# A minibinder against a Streptomyces TfoX/Sxy family protein

Target, a TfoX/Sxy family protein from Streptomyces (possibly a single domain): MTPDELFDRVADKLTPLEVSTGKLFGKRALKVHGKAFACLKGDYLAFKLGEGTPAHTKALALPGSELFDASGKNQPFKDWVAVPQTHADQWLRLSKTALKTLTP

Starting design, a 71-residue minibinder: SMVELKKAILERVKNGKTAREQIKILQDAFASVDDDAMTEKEKKIVAKLYNEMIEVIKAQEKKEAAEKANQ

Computed backbone of the complex, before any changes:
Amino acid sequence: MTPDELFDRVADKLTPLEVSTGKLFGKRALKVHGKAFACLKGDYLAFKLGEGTPAHTKALALPGSELFDASGKNQPFKDWVAVPQTHADQWLRLSKTALKTLTP
Amino acid sequence: SMVELKKAILERVKNGKTAREQIKILQDAFASVDDDAMTEKEKKIVAKLYNEMIEVIKAQEKKEAAEKANQ
């Protein structure tokens, strides 16, 4: 499956939670109440997990994961983790975790 | 308007006590911008504004570090 198709599947499953799709720096994003919490960059899906949280640490430890450089100017969003498509089986779970950072 | 957006973001950023806090506030503010409702020109303005504000915060941090090194 392409990154866009995988993103679409995650977005569809999150629609019941008031999640919509939008853009962040021209990249497709998942949003709740106008706030982005996931963003598709190439074959990575990035998640707003919170710096210092267990979820952030675990996601960053997944092979190939990195901090999310949303603008491409080497100024990463340190509270976000970009997770490669090789772990796309975890993208839905990580999206739900990130959603909770905005809807406790 | 873009002028009002810029003012609102700048007011939020001033609440940060360190460059790290200010960059975090800036990034959170721009994560809330709805660029789906924007023209392509407006999207370029928003991206330029973000980069300019990052550079301002980093320049101030560098200036403060240089002042401390001269004490």

The site on the target combines strand residues, including K23, L24, K31, K35, A36, K48 and W80, with loop residues, including F25, E51, F68, A70, S71, K73 and Q75 through D79. The binder meets it with helix 2, helix 3 and the loop between them.

All structures and binding changes here are a computer model's predictions, not measurements. Each mutant is built on and compared with the template, meaning the best design up to that point.

## Helix 2

R20Y replaces an arginine that forms a salt bridge with target E51 and lies near the like-charged target K78. Predicted binding is reduced, and the mutant cannot be placed on the target with confidence. The starting interface may depend on that charge pair, which tyrosine cannot supply.

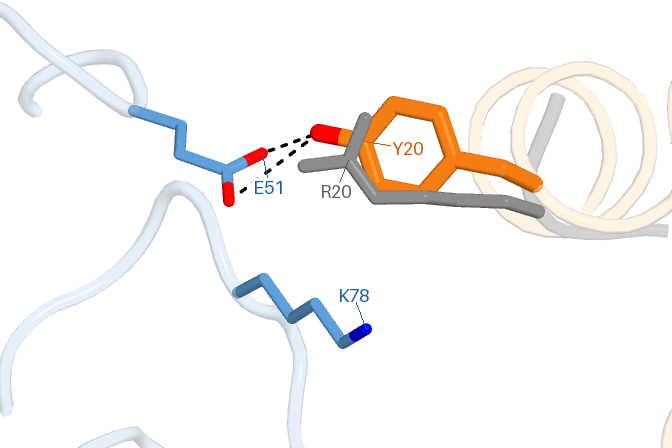
R20Y beside target E51 and K78, with the old side chain in gray, the new one in orange and target residues in blue. Dashes in these pictures mark polar contacts in a single prediction; some don't hold up in repeat predictions, and the text doesn't count them.

I23N puts a polar amide in place of an isoleucine resting against target Q75. This is expected to hurt. No reliable binding mode emerges, so the cause is uncertain, though in this setting the asparagine may find nothing to make up for the lost packing.

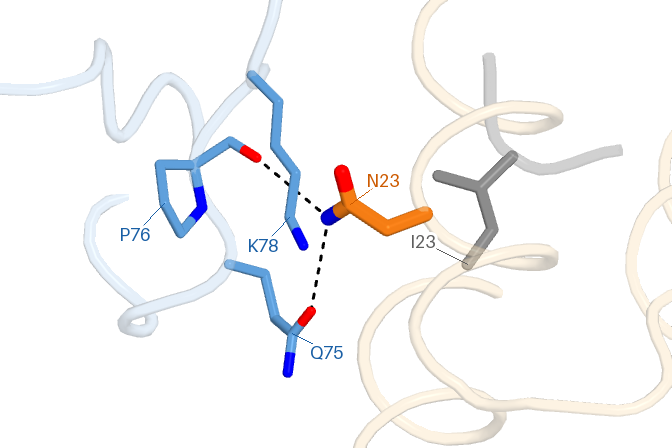
I23N with target Q75, P76 and K78.

A31E lengthens a residue whose only contact is a backbone-to-backbone hydrogen bond with target A36. The modelled interface improves. The glutamate keeps that bond, forms salt bridges with target K35 and K48, hydrogen-bonds to target W80 and lies against target F77. Binder D28 also gains a hydrogen bond to target K35 through its backbone. An acid probably suits this spot because the lysines and the indole NH outweigh repulsion from nearby target D79. A31E enters the template.

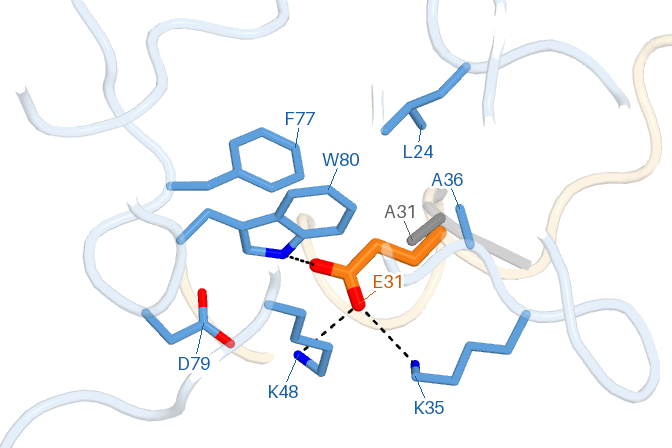
A31E among target K35, A36, K48, F77, D79 and W80.

Q27W changes a glutamine that hydrogen-bonds to the backbone of target P76 and leans on target F77. It is predicted to be highly damaging, and the model finds no convincing arrangement for the complex. A rigid indole is probably too bulky here, and a poor substitute for a flexible amide.

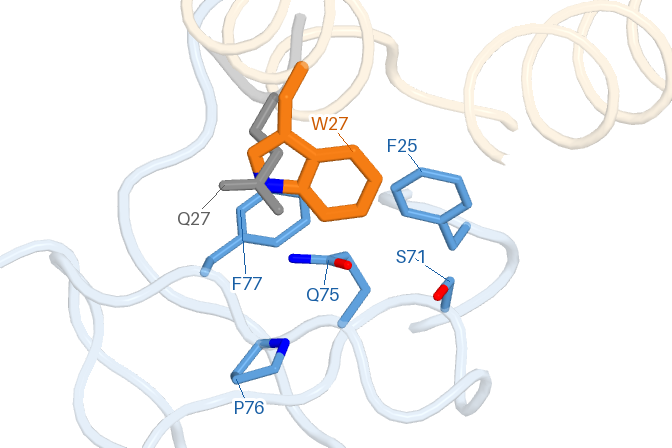
Q27W laid onto the template's pose, near target Q75, P76 and F77.

## The face against target F25

F30Q makes a polar residue of the phenylalanine that sits against target F25. The mutant ranks far lower, with no dependable placement on the target. The likely cost is the loss of hydrophobic cover for the target's ring.

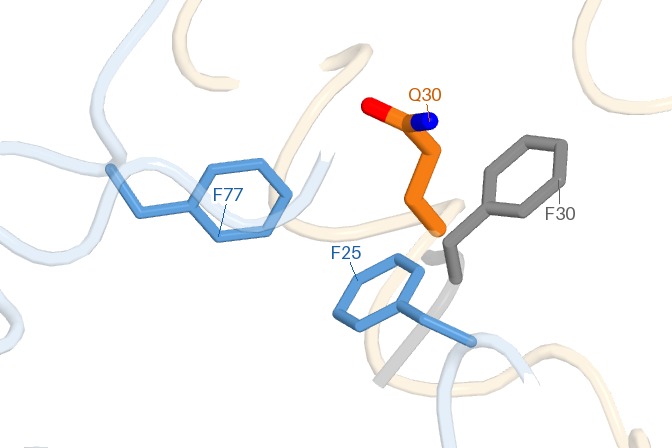
F30Q with target F25 and F77.

Y50L, on helix 3, shortens a tyrosine that touches target F25 and S71. Predicted binding is sharply reduced, and the binding mode becomes uncertain. Leucine is hydrophobic, but may lack the reach and flat surface needed to span these residues.

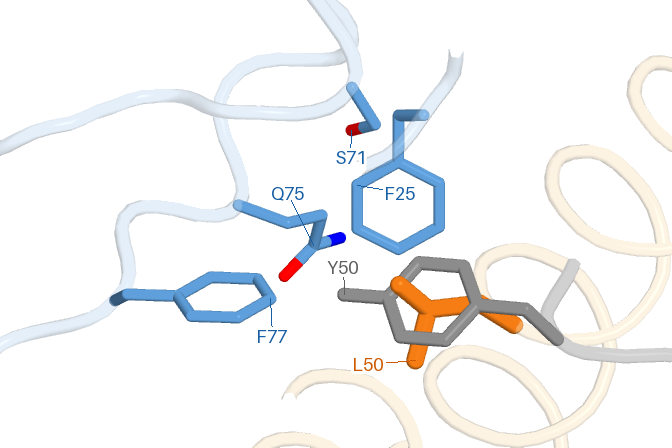
Y50L with target F25, S71, Q75 and F77.

One turn along the helix, I54Y enlarges a side chain in contact with target Q75. Predicted binding is essentially unchanged. The tyrosine also rests on Q75, while new hydrogen bonds run from binder D35 to the backbone of target F25 and G26, and from binder N51 to target Q75. There seems to be room for a ring, but the extra bonds bring no net gain, and the template keeps I54.

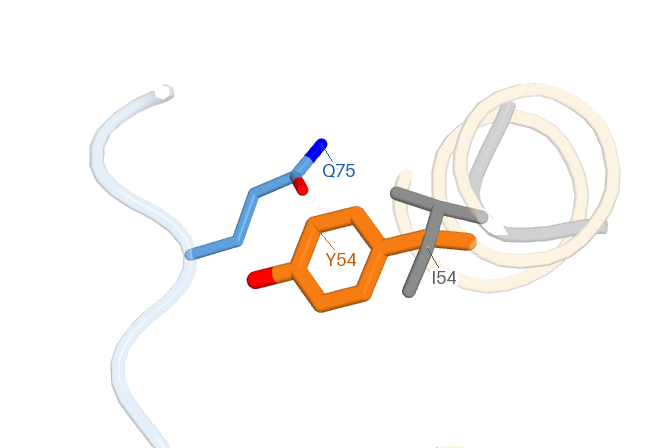
I54Y against target Q75.

F30M exchanges the ring lying on target F25 for a flexible thioether chain. This is predicted to be advantageous. Methionine touches the same target residue, so the contacts do not explain the gain. Unlike glutamine it keeps the patch nonpolar, and it may fit this pose more easily than a ring. The template now carries F30M/A31E.

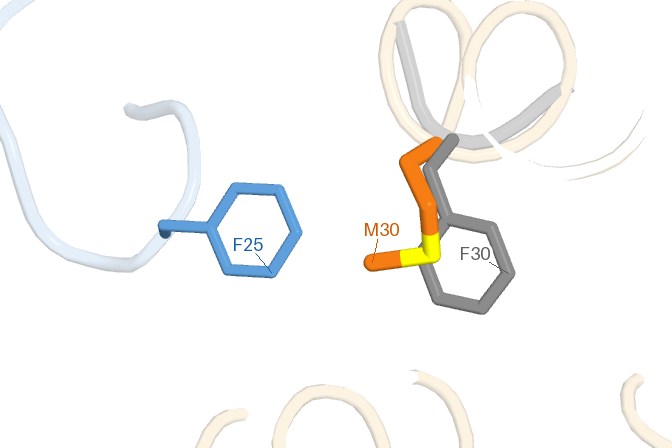
F30M against target F25.

## Binder positions 23 and 30

I23N is tried on this template, again removing the isoleucine that lies on target Q75. The modelled interface deteriorates badly. The asparagine hydrogen-bonds to Q75, and binder Q27 trades its bond to the target P76 backbone for bonds to target K78 and D79. Binder D28 loses its salt bridge with target K48, and binder E31 comes away from target F77. The new polar contacts apparently fail to pay for those lost.

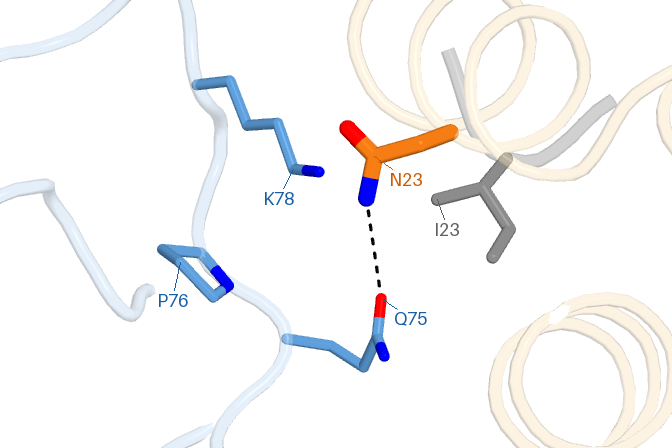
I23N with target Q75, P76 and K78.

I23N/M30F changes both the isoleucine on target Q75 and the methionine on target F25. Predicted binding is improved. The pose shifts, and F30 settles among target L24, F25, F68, A70 and F77. N23 hydrogen-bonds to the backbone of target P76, which binder Q27 leaves for target D79. Binder L26 reaches target F77, although the salt bridge from binder D28 to target K48 is lost.

The two mutations appear to depend on each other: N23 ranks lower beside M30, and M30 outranks F30 while I23 is present. Since N23 also ranks lower before A31E is added, its benefit probably needs the shifted pose with both F30 and E31. Both mutations are kept, making the template I23N/A31E relative to the start.

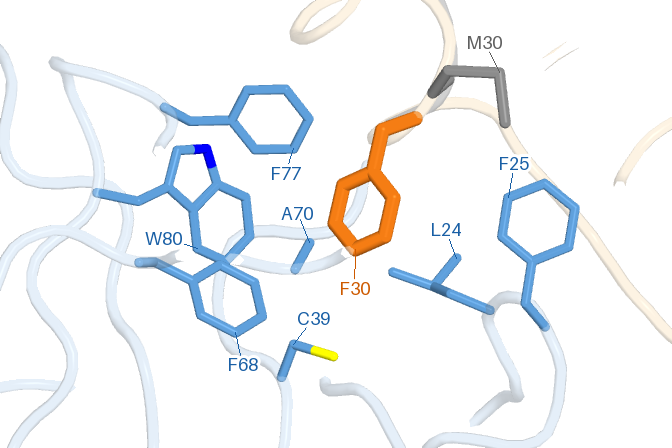
M30F among target L24, F25, F68, A70 and F77.

## The binder loop and the interface rim

V33A trims a loop valine that nestles against target L24 and F25 and makes a backbone hydrogen bond to target K31. It is expected to hurt considerably. Alanine keeps the hydrogen bond but loses the hydrophobic contacts. Farther away, binder N23 loses its bond to the target P76 backbone, binder Q27 its bond to the target D79 backbone, and binder L26 its contact with target F77. This suggests that the valine helps seat all of helix 2.

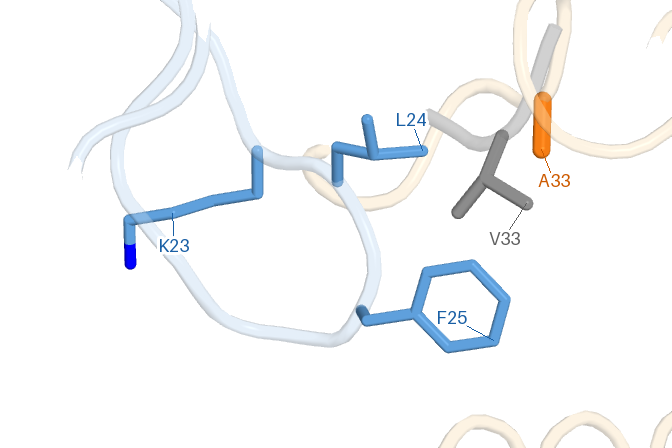
V33A beside target K23, L24 and F25.

R20K keeps the positive charge of the arginine paired with target E51. It is predicted to be tolerated, with no real gain, so R20 stays. The lysine only grazes E51, and the salt bridge from binder D34 to target K31 disappears, as does the bond from binder Q27 to the target D79 backbone. The E51 salt bridge seems dispensable in this template.

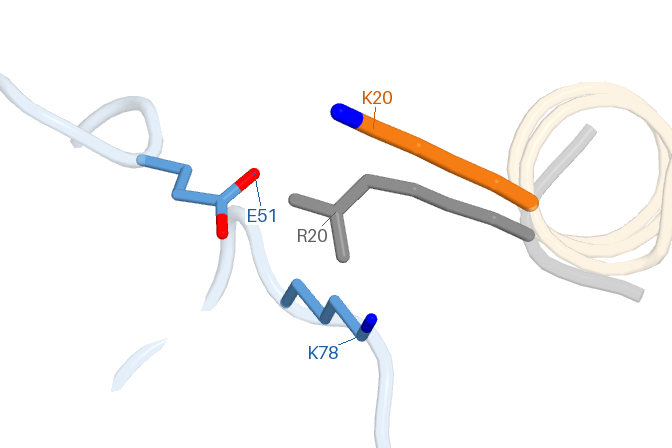
R20K with target E51 and K78.

V33A/N51D shortens the valine on target L24 and F25 and adds a charge to a helix 3 asparagine that just brushes target K73. The pair ranks far lower. D51 forms a salt bridge with K73, and binder D28 forms one with target K35, but the losses seen with V33A alone recur. The new charge pairs evidently do not replace the valine's packing, and the effect of N51D by itself is unknown.

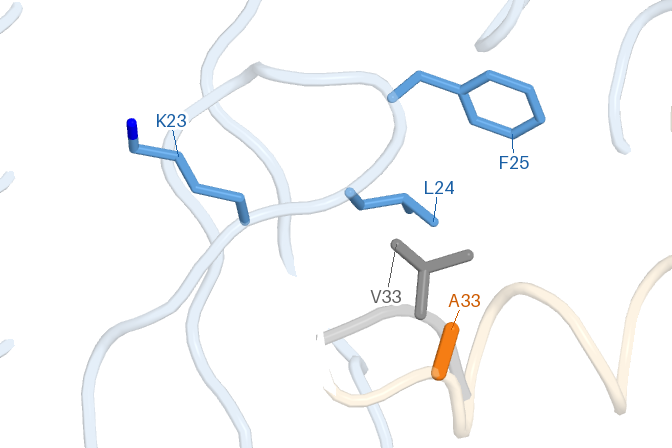
V33A in the V33A/N51D mutant, beside target K23, L24 and F25.

N23Q/V33A lengthens the amide bonded to the backbone of target P76 and trims the same loop valine. Predicted binding is greatly reduced. Q23 finds no stable partner, A33 retains only its backbone bond to target K31, and binder L26 and Q27 lose contacts with target F77 and D79, respectively. V33A alone causes a large drop and breaks the P76 bond, so the glutamine cannot be judged separately.

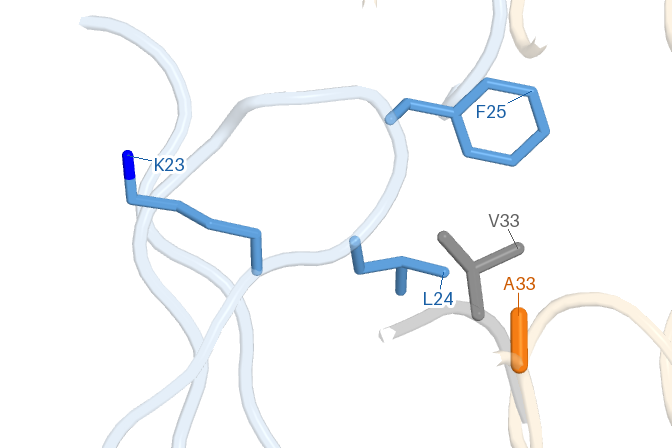
V33A in the N23Q/V33A mutant, beside target K23, L24 and F25.

## The contacts of helices 2 and 3

R20Y/I54V replaces the arginine paired with target E51 and shortens the isoleucine lying across target K73 and Q75. Predicted binding stays about level, and the template is retained. Y20 rests against E51 and hydrogen-bonds to it, while V54 still touches K73 and Q75. Unlike in the starting design, tyrosine is accommodated at position 20, perhaps because the rest of the interface now holds the binder in place.

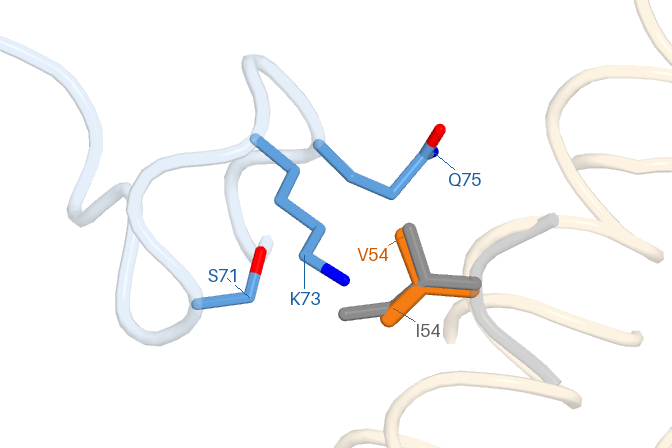
I54V in the R20Y/I54V mutant, with target S71, K73 and Q75.

F30H/E31L alters the ring lodged among target L24, F25, F68, A70 and F77, together with the glutamate bonded to target K48 and W80. The modelled interface deteriorates severely, and no trustworthy pose remains. Histidine brings polarity into a hydrophobic pocket, and leucine cannot make the glutamate's side-chain bonds. Either or both could be responsible.

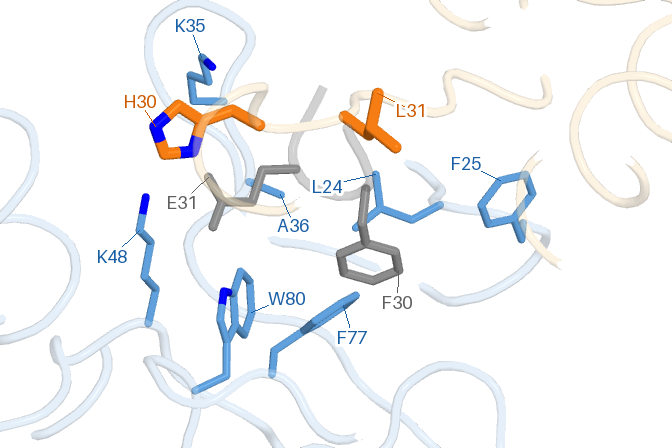
F30H/E31L laid onto the template's pose, near target L24, F25, K35, K48, F77 and W80.

I54V on its own removes a methyl group from the side chain against target K73 and Q75. The mutant ranks lower. Valine reaches both residues and binder Y50 gains a contact with target S71, so the contacts offer no clear explanation. The packing may simply be looser. Because R20Y/I54V holds level, Y20 may offset the loss in that pair.

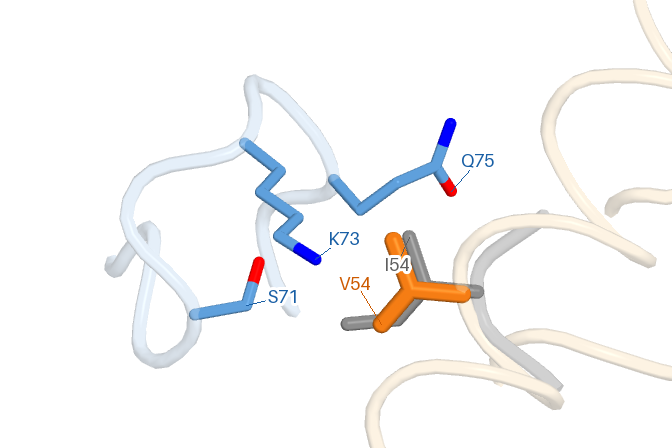
I54V with target S71, K73 and Q75.

I54L/E61Y moves the branch point of the side chain on target K73 and Q75 and replaces a glutamate that hydrogen-bonds to Q75. The combination is predicted to be very damaging, leaving the binder's position unresolved. Disturbing both contacts with Q75 may loosen helix 3, but neither mutation is tested alone.

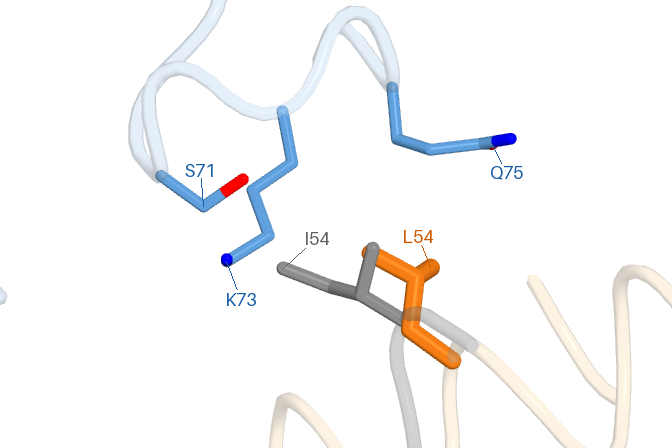
I54L in the I54L/E61Y mutant, with target S71, K73 and Q75.

## What the target wants

The best design overall is I23N/A31E, which ranks far higher than the start and has a confidently predicted interface: SMVELKKAILERVKNGKTAREQNKILQDAFESVDDDAMTEKEKKIVAKLYNEMIEVIKAQEKKEAAEKANQ

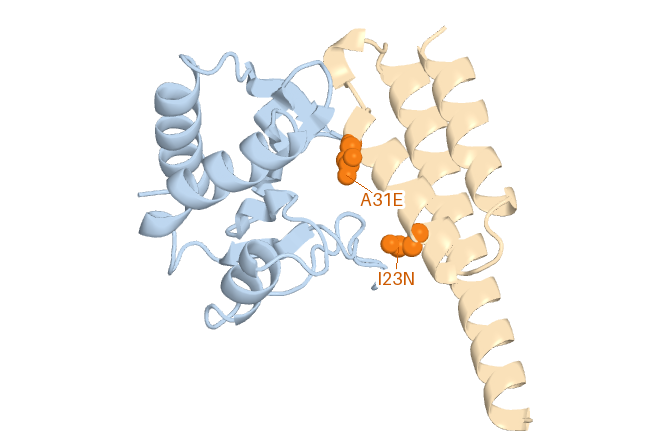
The whole final complex, with the target in pale blue, the binder in pale orange and side chains that differ from the start as orange spheres.

The predictions favor a hydrophobic core built around target F25 and F77. Binder position 30 needs a large nonpolar side chain: methionine is preferred alongside I23, and phenylalanine alongside N23, where it fills the pocket extending to target L24, F68 and A70. Binder V33 and the aromatic Y50 also cover target F25, supported by binder V46 and A47, while binder L26 lies on target F77.

Around this core, the model favors well-placed polar groups: a glutamate at binder position 31 for target K48 and W80, a glutamine at 27 for target D79 and, given F30 and E31, an asparagine at 23 for the target P76 backbone. Position 54 appears to want at least the bulk of isoleucine against target K73 and Q75. Position 20 is permissive once the rest is in place.

The changes predicted to be worth avoiding are a polar residue at binder position 30, a bulky ring at 27, a smaller side chain at 33 or 50, and changing 54 and 61 together as in I54L/E61Y. Added salt bridges at the rim are not expected to make up for lost hydrophobic packing, and a mutation's predicted effect can reverse when its neighbors change.